A nanobody against a lectin-like protein from Protopterus annectens

The target was a lectin-like protein, or possibly one domain of it, from the lungfish Protopterus annectens, and the binder was a nanobody of 118 residues. All structures and binding outcomes here were predicted by computer, and none was measured in an experiment.

Target sequence: MKSLVLFLSFLAVAWCTPKGLRGELHQNSTNGPQIEKTMIYGTATIHYFSTPKTFTDAEMYCRRYGRNGHLVSIHGVKLNNLVLHLVKYTHGKSTHTTWIGGMRFLQAQNYIWTDGSKWNYSKWVPGEPNNVKQKELCSEMYTGDYKPGLWNDVDCAKTRPFVCFY

Starting design: QVQLQESGGGLVQAGGSLRLSCAASGSISSADIMGWYRQAPGKEREFVAAILSPRATSYADSVKGRFTISRDNAKNTVYLQMNSLKPEDTAVYYCAVALTLSSGKVYWGQGTQVTVSS

Here is the predicted structure of the unmutated complex.
Amino acid sequence: MKSLVLFLSFLAVAWCTPKGLRGELHQNSTNGPQIEKTMIYGTATIHYFSTPKTFTDAEMYCRRYGRNGHLVSIHGVKLNNLVLHLVKYTHGKSTHTTWIGGMRFLQAQNYIWTDGSKWNYSKWVPGEPNNVKQKELCSEMYTGDYKPGLWNDVDCAKTRPFVCFY
Amino acid sequence: QVQLQESGGGLVQAGGSLRLSCAASGSISSADIMGWYRQAPGKEREFVAAILSPRATSYADSVKGRFTISRDNAKNTVYLQMNSLKPEDTAVYYCAVALTLSSGKVYWGQGTQVTVSS
Repeated sequence: MKSLVLFLSFLAVAWCTPKGLRGELHQNSTNGPQIEKTMIYGTATIHYFSTPKTFTDAEMYCRRYGRNGHLVSIHGVKLNNLVLHLVKYTHGKSTHTTWIGGMRFLQAQNYIWTDGSKWNYSKWVPGEPNNVKQKELCSEMYTGDYKPGLWNDVDCAKTRPFVCFY
Repeated sequence: QVQLQESGGGLVQAGGSLRLSCAASGSISSADIMGWYRQAPGKEREFVAAILSPRATSYADSVKGRFTISRDNAKNTVYLQMNSLKPEDTAVYYCAVALTLSSGKVYWGQGTQVTVSS
């Protein structure tokens, strides 16, 4: 086999993948195809999963990866924009949201990251987080066209695509 | 359903220490939040401390540096080590578990009294 044939096969697979299905496409026992995307950030991997999970199930899933996998913690605008870029271009321009690793306790004023890193950056939608419902303790990022890259608090039992950091 | 049982309360002199325990029964994930709240006479219940994992903890400013929260996931138990106790720490202490809050429910224990004498 010539090395040119191997290169063409590899490149053909990359170019034959529809743009809306970038990354690894997996079929599972649930509905529809799963989409996963990764990028490297320093020594860590940012890994998007399109299969919706509750916040807790998403966090537990992330813990399977690497030594210290968690839902992503975001400590600056650079990583916030990279997470948005990774996810937003997966599903086109529809409005949707994606779990990130922030949560708080009932009546606590402070959020924590599930990975235990310092809470020192936020990108909330203006007026969020609000305390009106007392149920919205988990964090999501808007990852479609509506308020892209801004954060919202939401019921932890909602199911969302999610981003692991490991 | 989650049931919570606190223990370890009592009377202690100012400057002393107590360790509270709370055992949970039922389905609790290591990704669920466990915490402690307190209510002094005539006051509303207030947040004390919460834990997800050894590095993912939160404390009220009034107890930071004096109280330490920990959990044992194998035993479904959360602990509150309370050092350098002050009369202002006198309250009923409640254990709480916030399971994903998928139903909007927080499960509460029955409470344990902590009294700090001057």

Residues are numbered sequentially along each chain, without an antibody numbering scheme.

In the starting design, the target's Phe105 lay against four binder residues: Ile33 of CDR1, Phe47 of the framework, and Ala50 and Ser58 of CDR2. Phe47 also met target Ala108, while framework Tyr37 rested on target Leu106 and Gln107 and hydrogen-bonded to the Leu106 backbone. In CDR1, Ser30 hydrogen-bonded to target Arg63, and Ala31 touched target Thr56 and Met60. Binder Ile33 also reached target Met103, Leu52 of CDR2 met target Thr114, and Thr100 of CDR3 met target Cys156. Each variant was made from the best design so far, called the baseline, and compared with it.

1. With isoleucine in place of Met34 in CDR1, predicted affinity fell sharply. The methionine had only grazed target Phe105, yet the variant could not be placed reliably on the target. This position usually points into a nanobody's core, so a branched side chain may have disturbed the support for the loop.

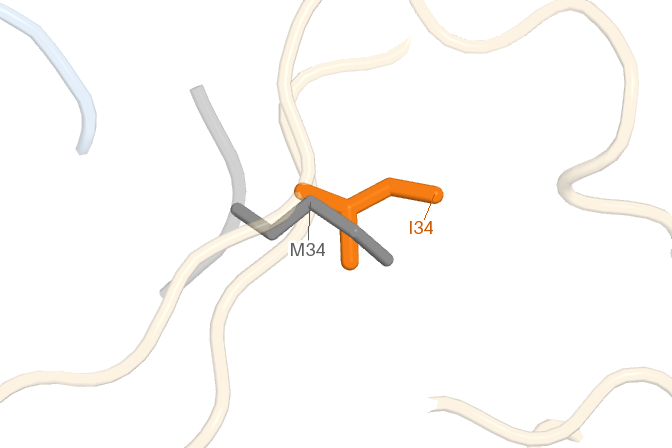
Isoleucine (orange) in place of binder Met34 (gray), with no target residue near enough to appear in the blue used for the target in close-ups. In every panel, a dashed line is a polar contact in that particular model; a bond that most other predictions lack is treated as absent in the text.

2. Valine in place of Thr100 in CDR3 made predicted affinity fall. Threonine had lain against target Cys156, whereas valine met target Met103. The two side chains have nearly the same shape, which suggests that threonine's polar hydroxyl suited this site better than a methyl group.

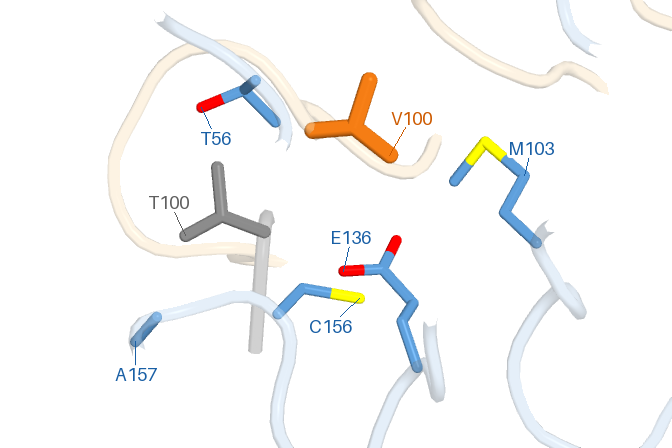
Valine in place of Thr100, with target Thr56, Met103, Glu136, Cys156 and Ala157.

3. This variant carried proline in place of Ala98 and serine in place of Thr100, both in CDR3, and predicted affinity fell steeply. Ala98 had made no lasting contact, and Thr100 had touched target Cys156; afterwards no dependable pose emerged. Proline may have constrained the base of the loop, but its effect could not be separated from the serine's.

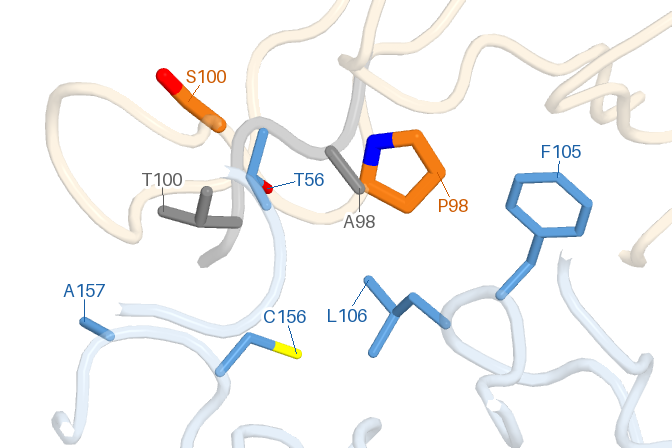
Proline in place of Ala98 and serine in place of Thr100, laid onto the earlier pose beside target Thr56, Phe105, Leu106 and Cys156.

4. Glutamine in place of Leu52 and glycine in place of Ser53, both in CDR2, brought a large fall in predicted affinity. Leucine had rested on target Thr114 and serine had brushed it, while the variant's placement was uncertain. Losing a hydrophobic side chain, loosening the backbone, or both could have been responsible.

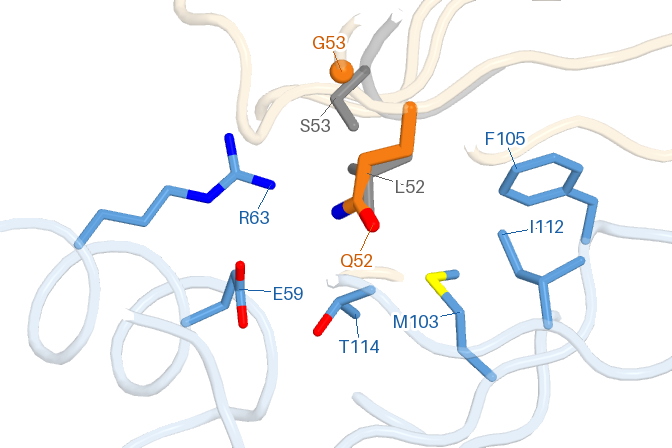
Glutamine in place of Leu52 and glycine in place of Ser53, with target Arg63, Met103, Phe105, Ile112 and Thr114.

5. With serine in place of Ala31 in CDR1 and isoleucine in place of Leu101 in CDR3, predicted affinity rose. Ser31 kept alanine's contact with target Met60 but not with Thr56. Leu101 had lacked a steady partner, whereas Ile101 settled against target Phe55, Met103 and Cys156 and made a backbone hydrogen bond to target Thr56. Binder Thr100 left Cys156. The new hydrophobic contacts offered a plausible explanation, although neither swap was tested alone. Both were carried into the new baseline.

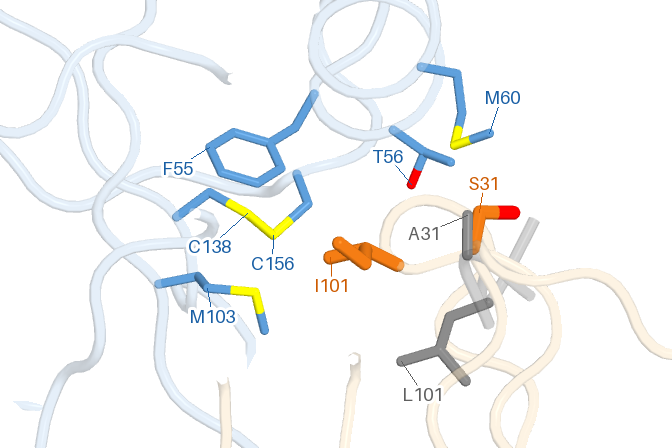
Serine in place of Ala31 and isoleucine in place of Leu101, with the old binder laid onto the new pose near target Phe55, Thr56, Met60, Met103 and Cys156.

6. Aspartate in place of Ser53 was paired with methionine in place of Ser58, and predicted affinity fell far below the baseline. Within CDR2, Ser53 had skimmed target Thr114 and Ser58 had lain against target Phe105. The variant had no reliable pose, so the contacts could not show whether the added charge or the added bulk was to blame.

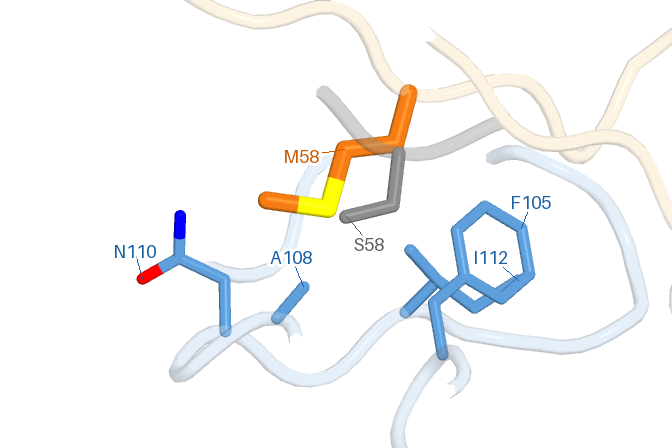
Methionine in place of Ser58, with target Phe105, Ala108, Asn110 and Ile112.

7. Tyrosine in place of Arg55 in CDR2 led to a fall in predicted affinity. Arginine had lightly touched target Asp115 and Gly116; tyrosine leaned on target Lys118, and the binder shifted. New contacts formed with target Arg63, Gln107 and Ile112, but binder Ser31, Tyr37 and Leu52 lost their respective contacts with target Met60, Gln107 and Phe105. The gains apparently did not repay the lost packing.

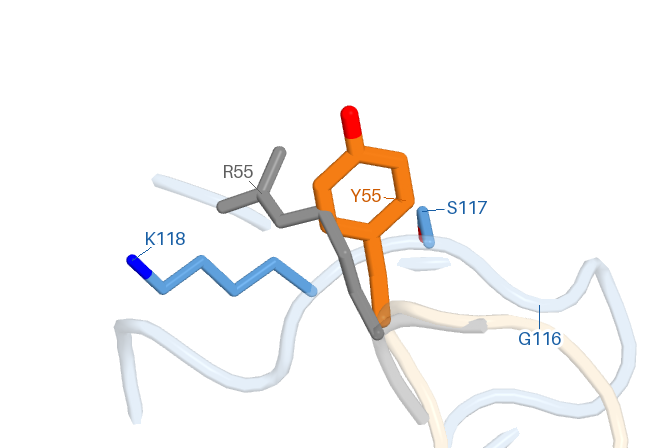
Tyrosine in place of Arg55, with the old binder laid onto the new pose near target Gly116, Ser117 and Lys118.

8. When glutamine stood in place of Ser58, predicted affinity fell sharply. The longer side chain met target Ile112 instead of Phe105. Binder Leu52 also lost Phe105 and binder Phe47 lost target Gln107, though binder Val106 gained target Leu106. There seemed to be too little room at position 58 for glutamine without unsettling the neighbouring contacts.

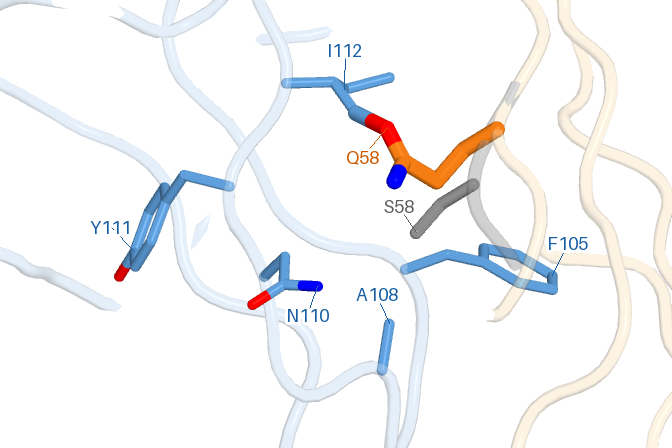
Glutamine in place of Ser58, with target Phe105, Ala108, Asn110, Tyr111 and Ile112.

9. Asparagine in place of Ile33 in CDR1, together with glycine in place of Ala56 in CDR2, produced a steep fall in predicted affinity. Ile33 had pressed on target Phe105, while Ala56 had made only glancing contacts there and around target Thr114. No trustworthy pose remained. A polar amide would be a poor partner for the Phe105 ring, but the glycine may also have contributed.

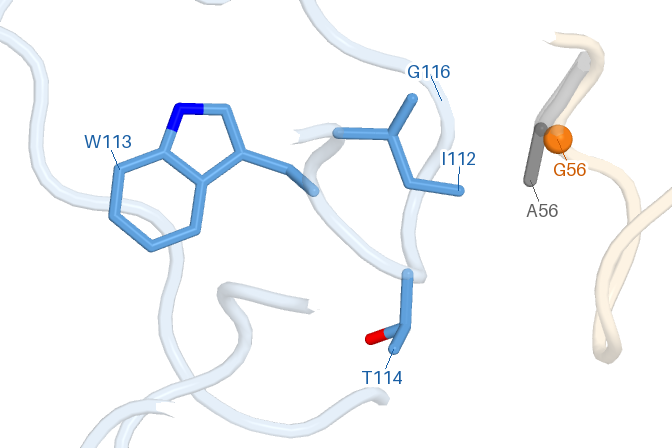
Glycine in place of Ala56, laid onto the earlier pose beside target Ile112, Trp113, Thr114 and Gly116.

10. With glycine in place of Ser53 and glutamine in place of Arg55, predicted affinity fell. Gly53 lost serine's faint contact with target Thr114, and Gln55 met target Lys118 instead of skimming Asp115 and Gly116. The binder shifted, gaining contacts through Ile33, Tyr37 and Phe47, but its Ser31 left target Met60 and its Leu52 and Ser58 left target Phe105. The resemblance to variant 7 suggested that Arg55 helped maintain the pose.

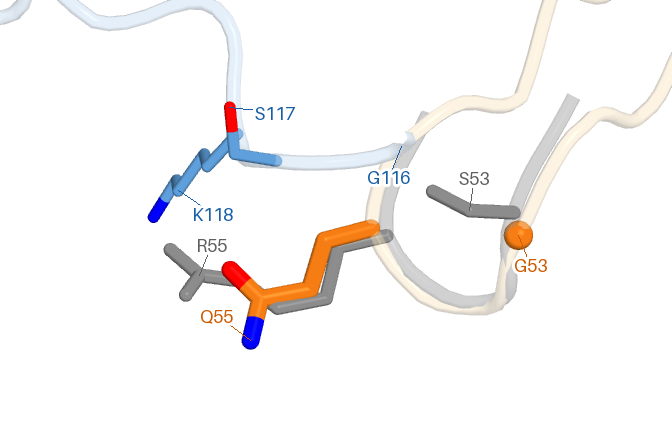
Glycine in place of Ser53 and glutamine in place of Arg55, with the old binder laid onto the new pose near target Gly116, Ser117 and Lys118.

11. Serine in place of Pro54 in CDR2 made predicted affinity rise. Proline, which cannot donate a hydrogen bond, had held no steady contact; serine bonded to the backbone of target Thr114. Binder Leu52 gained target Met103, while binder Asp32 took over target Met60 from Ser31 and formed a salt bridge with target Arg63. The new donor and a freer loop may both have helped. This variant became the baseline.

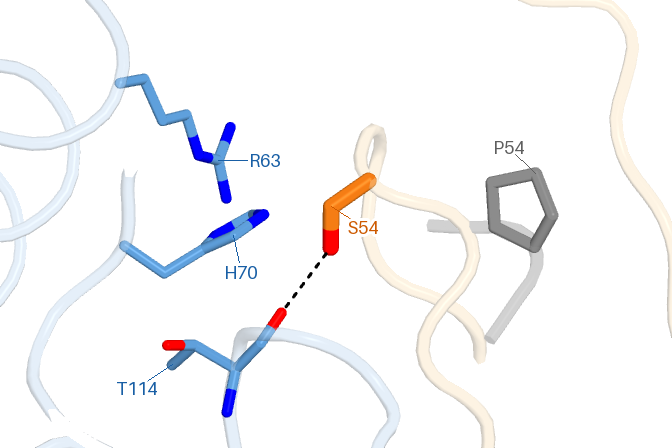
Serine in place of Pro54, with the old binder laid onto the new pose near target Arg63, His70 and Thr114.

12. Asparagine in place of Asp32 in CDR1 left predicted affinity about the same. The neutral amide kept neither the salt bridge to target Arg63 nor the contact with target Met60, which binder Ser31 resumed. The salt bridge thus seemed to be worth little, as is common for ion pairs exposed to water. The baseline was unchanged.

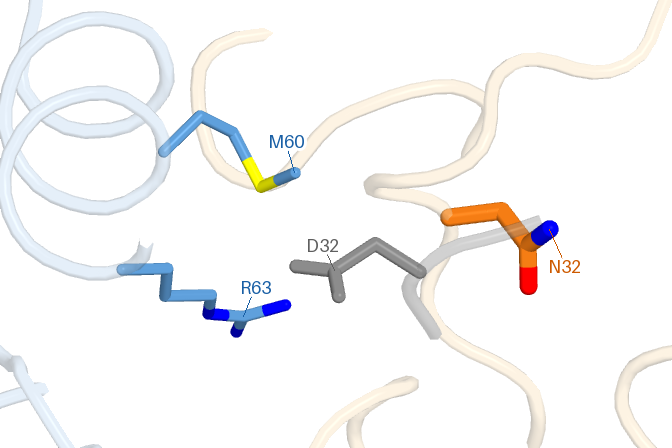
Asparagine in place of Asp32, with target Met60 and Arg63.

13. Asparagine in place of Asp32 was then combined with glycine in place of Ser58, and predicted affinity rose. Asn32 again lost the aspartate's contacts, and binder Ser31 returned to target Met60. Where Ser58 had pressed on target Phe105, glycine only grazed that ring and target Ile112. Since the asparagine alone had been neutral, the gain probably came from the glycine, perhaps through relief of crowding. Both swaps entered the baseline.

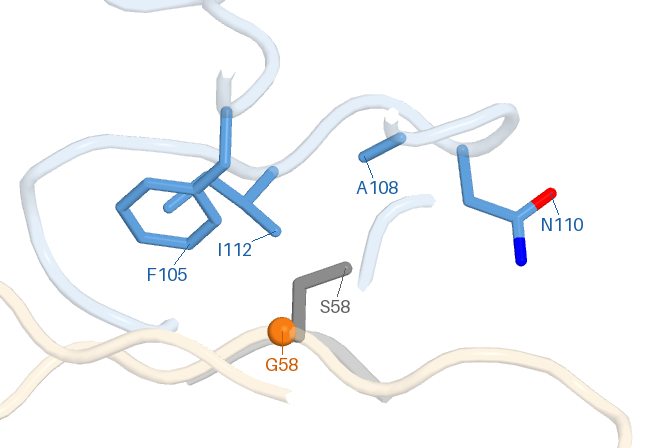
Glycine in place of Ser58, with target Phe105, Ala108, Asn110 and Ile112.

14. With proline in place of Ser102 in CDR3, predicted affinity fell. Serine had hydrogen-bonded to the side chain and backbone of target Thr56 and to the backbone of target Cys156. Proline retained only the packing against Cys156, and binder Thr100 lost its contact with Thr56. Proline has neither a hydroxyl nor a backbone NH, which likely explained the loss.

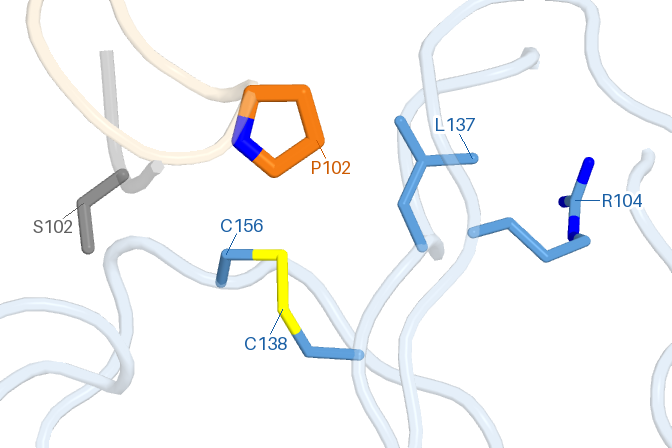
Proline in place of Ser102, with the old binder laid onto the new pose near target Arg104, Leu137, Cys138 and Cys156.

15. Serine in place of Thr100 and leucine in place of Ile101 caused a large fall in predicted affinity. Ser100 lost threonine's contact with target Thr56. Leu101 touched target Cys156, giving up isoleucine's hold on target Phe55 and Met103 and its backbone bond to Thr56. The pose moved: binder Tyr37 and Val106 gained contacts, while binder Phe47, Leu52 and Ser53 lost theirs with target Gln107, Phe105 and Arg63, respectively. As in variant 5, isoleucine's shape appeared to fit better than leucine's, though a second swap again clouded the comparison.

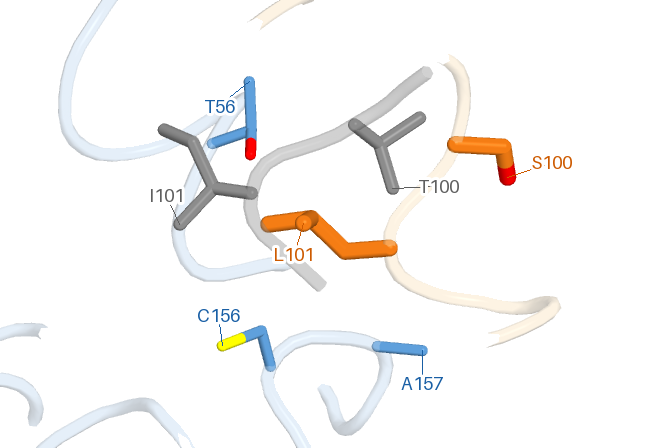
Serine in place of Thr100 and leucine in place of Ile101, with the old binder laid onto the new pose near target Thr56, Cys156 and Ala157.

16. With arginine in place of Thr100, predicted affinity held roughly level. Arginine kept the contact with target Thr56 and added a hydrogen bond to target Thr54 and a salt bridge with target Asp57; binder Ala56 also settled against target Thr114. However, binder Ser102 lost its hydrogen bonds to Thr56. Gains and losses seemed to cancel, and the swap was not kept.

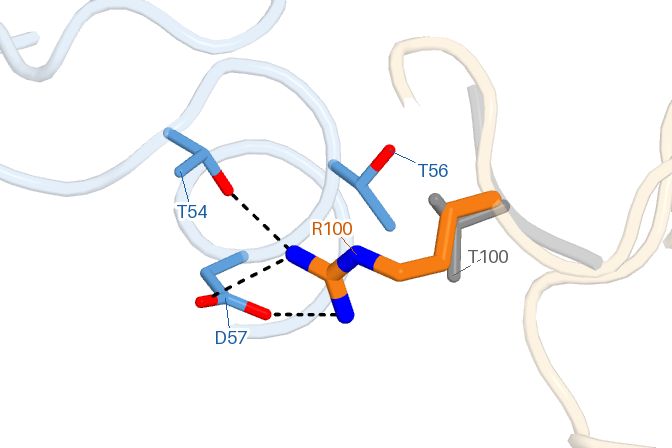
Arginine in place of Thr100, with target Thr54, Thr56 and Asp57.

17. This variant had tryptophan in place of Ala50 and aspartate in place of Ser53, both in CDR2, and predicted affinity fell sharply. Alanine had touched only target Phe105, whereas tryptophan also reached Met103, Arg104 and Ile112. Asp53 turned a hydrogen bond with target Arg63 into a salt bridge. Binder Phe47 and Leu52 lost Phe105 as binder Tyr37 and Ala98 gained it. The bulky indole may have spoiled the fit around that ring, but Asp53, also present in variant 6, could have shared the blame.

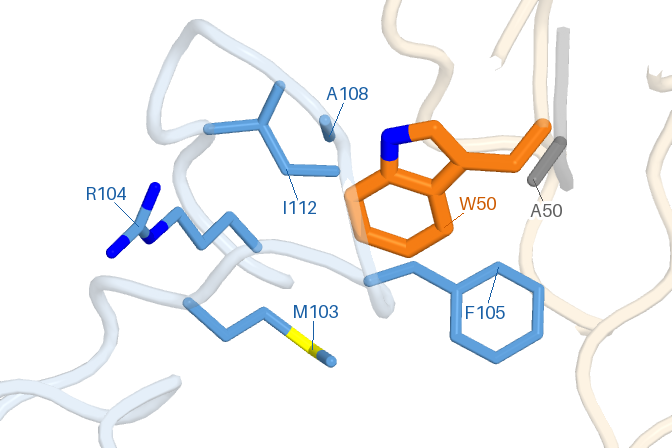
Tryptophan in place of Ala50, with target Met103, Arg104, Phe105, Ala108 and Ile112.

The best design was variant 13, with a confidently modelled interface and a predicted affinity far above that of the start. It carried serine in place of Ala31, asparagine in place of Asp32, serine in place of Pro54, glycine in place of Ser58 and isoleucine in place of Leu101.

Final design: QVQLQESGGGLVQAGGSLRLSCAASGSISSSNIMGWYRQAPGKEREFVAAILSSRATGYADSVKGRFTISRDNAKNTVYLQMNSLKPEDTAVYYCAVALTISSGKVYWGQGTQVTVSS

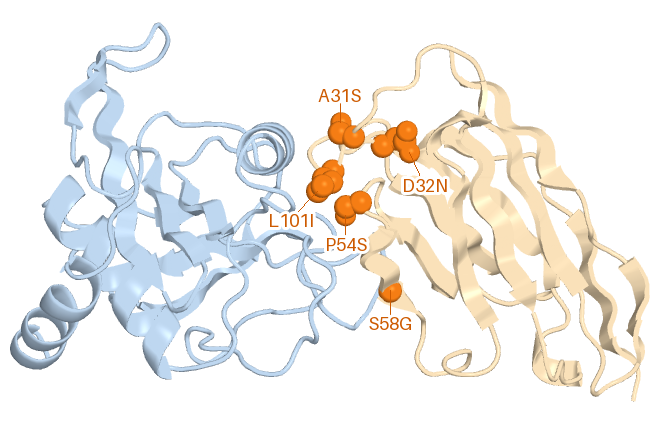
The whole final complex, with the target pale blue, the binder pale orange and the side chains that differ from the start as orange spheres.

The predictions favored a binder that surrounded target Phe105 with the hydrophobic Ile33, Phe47, Ala50 and Leu52, with glycine leaving room at position 58. Alongside, framework Tyr37 and Asp61 hydrogen-bonded to the target's Leu106 backbone and Asn110, respectively. In CDR3, the favored design set the branched Ile101 against target Phe55 and Met103, flanked by a polar residue at 100 and by Ser102, which bonded to target Thr56 and Cys156. Small hydroxyl side chains suited CDR2, where Ser53 met target Arg63 and Ser54 met the backbone of target Thr114.

The predictions disfavored a long side chain at binder position 58, isoleucine at 34, valine at 100, proline at 102 and the tested replacements of Arg55. Polar residues at 33 or 52, tryptophan at 50 and aspartate at 53 also fared poorly, though only paired swaps tested them. Added salt bridges brought no clear benefit of their own, and predicted affinity seemed to depend more on uncrowded hydrophobic packing and on hydrogen bonds to the target's backbone.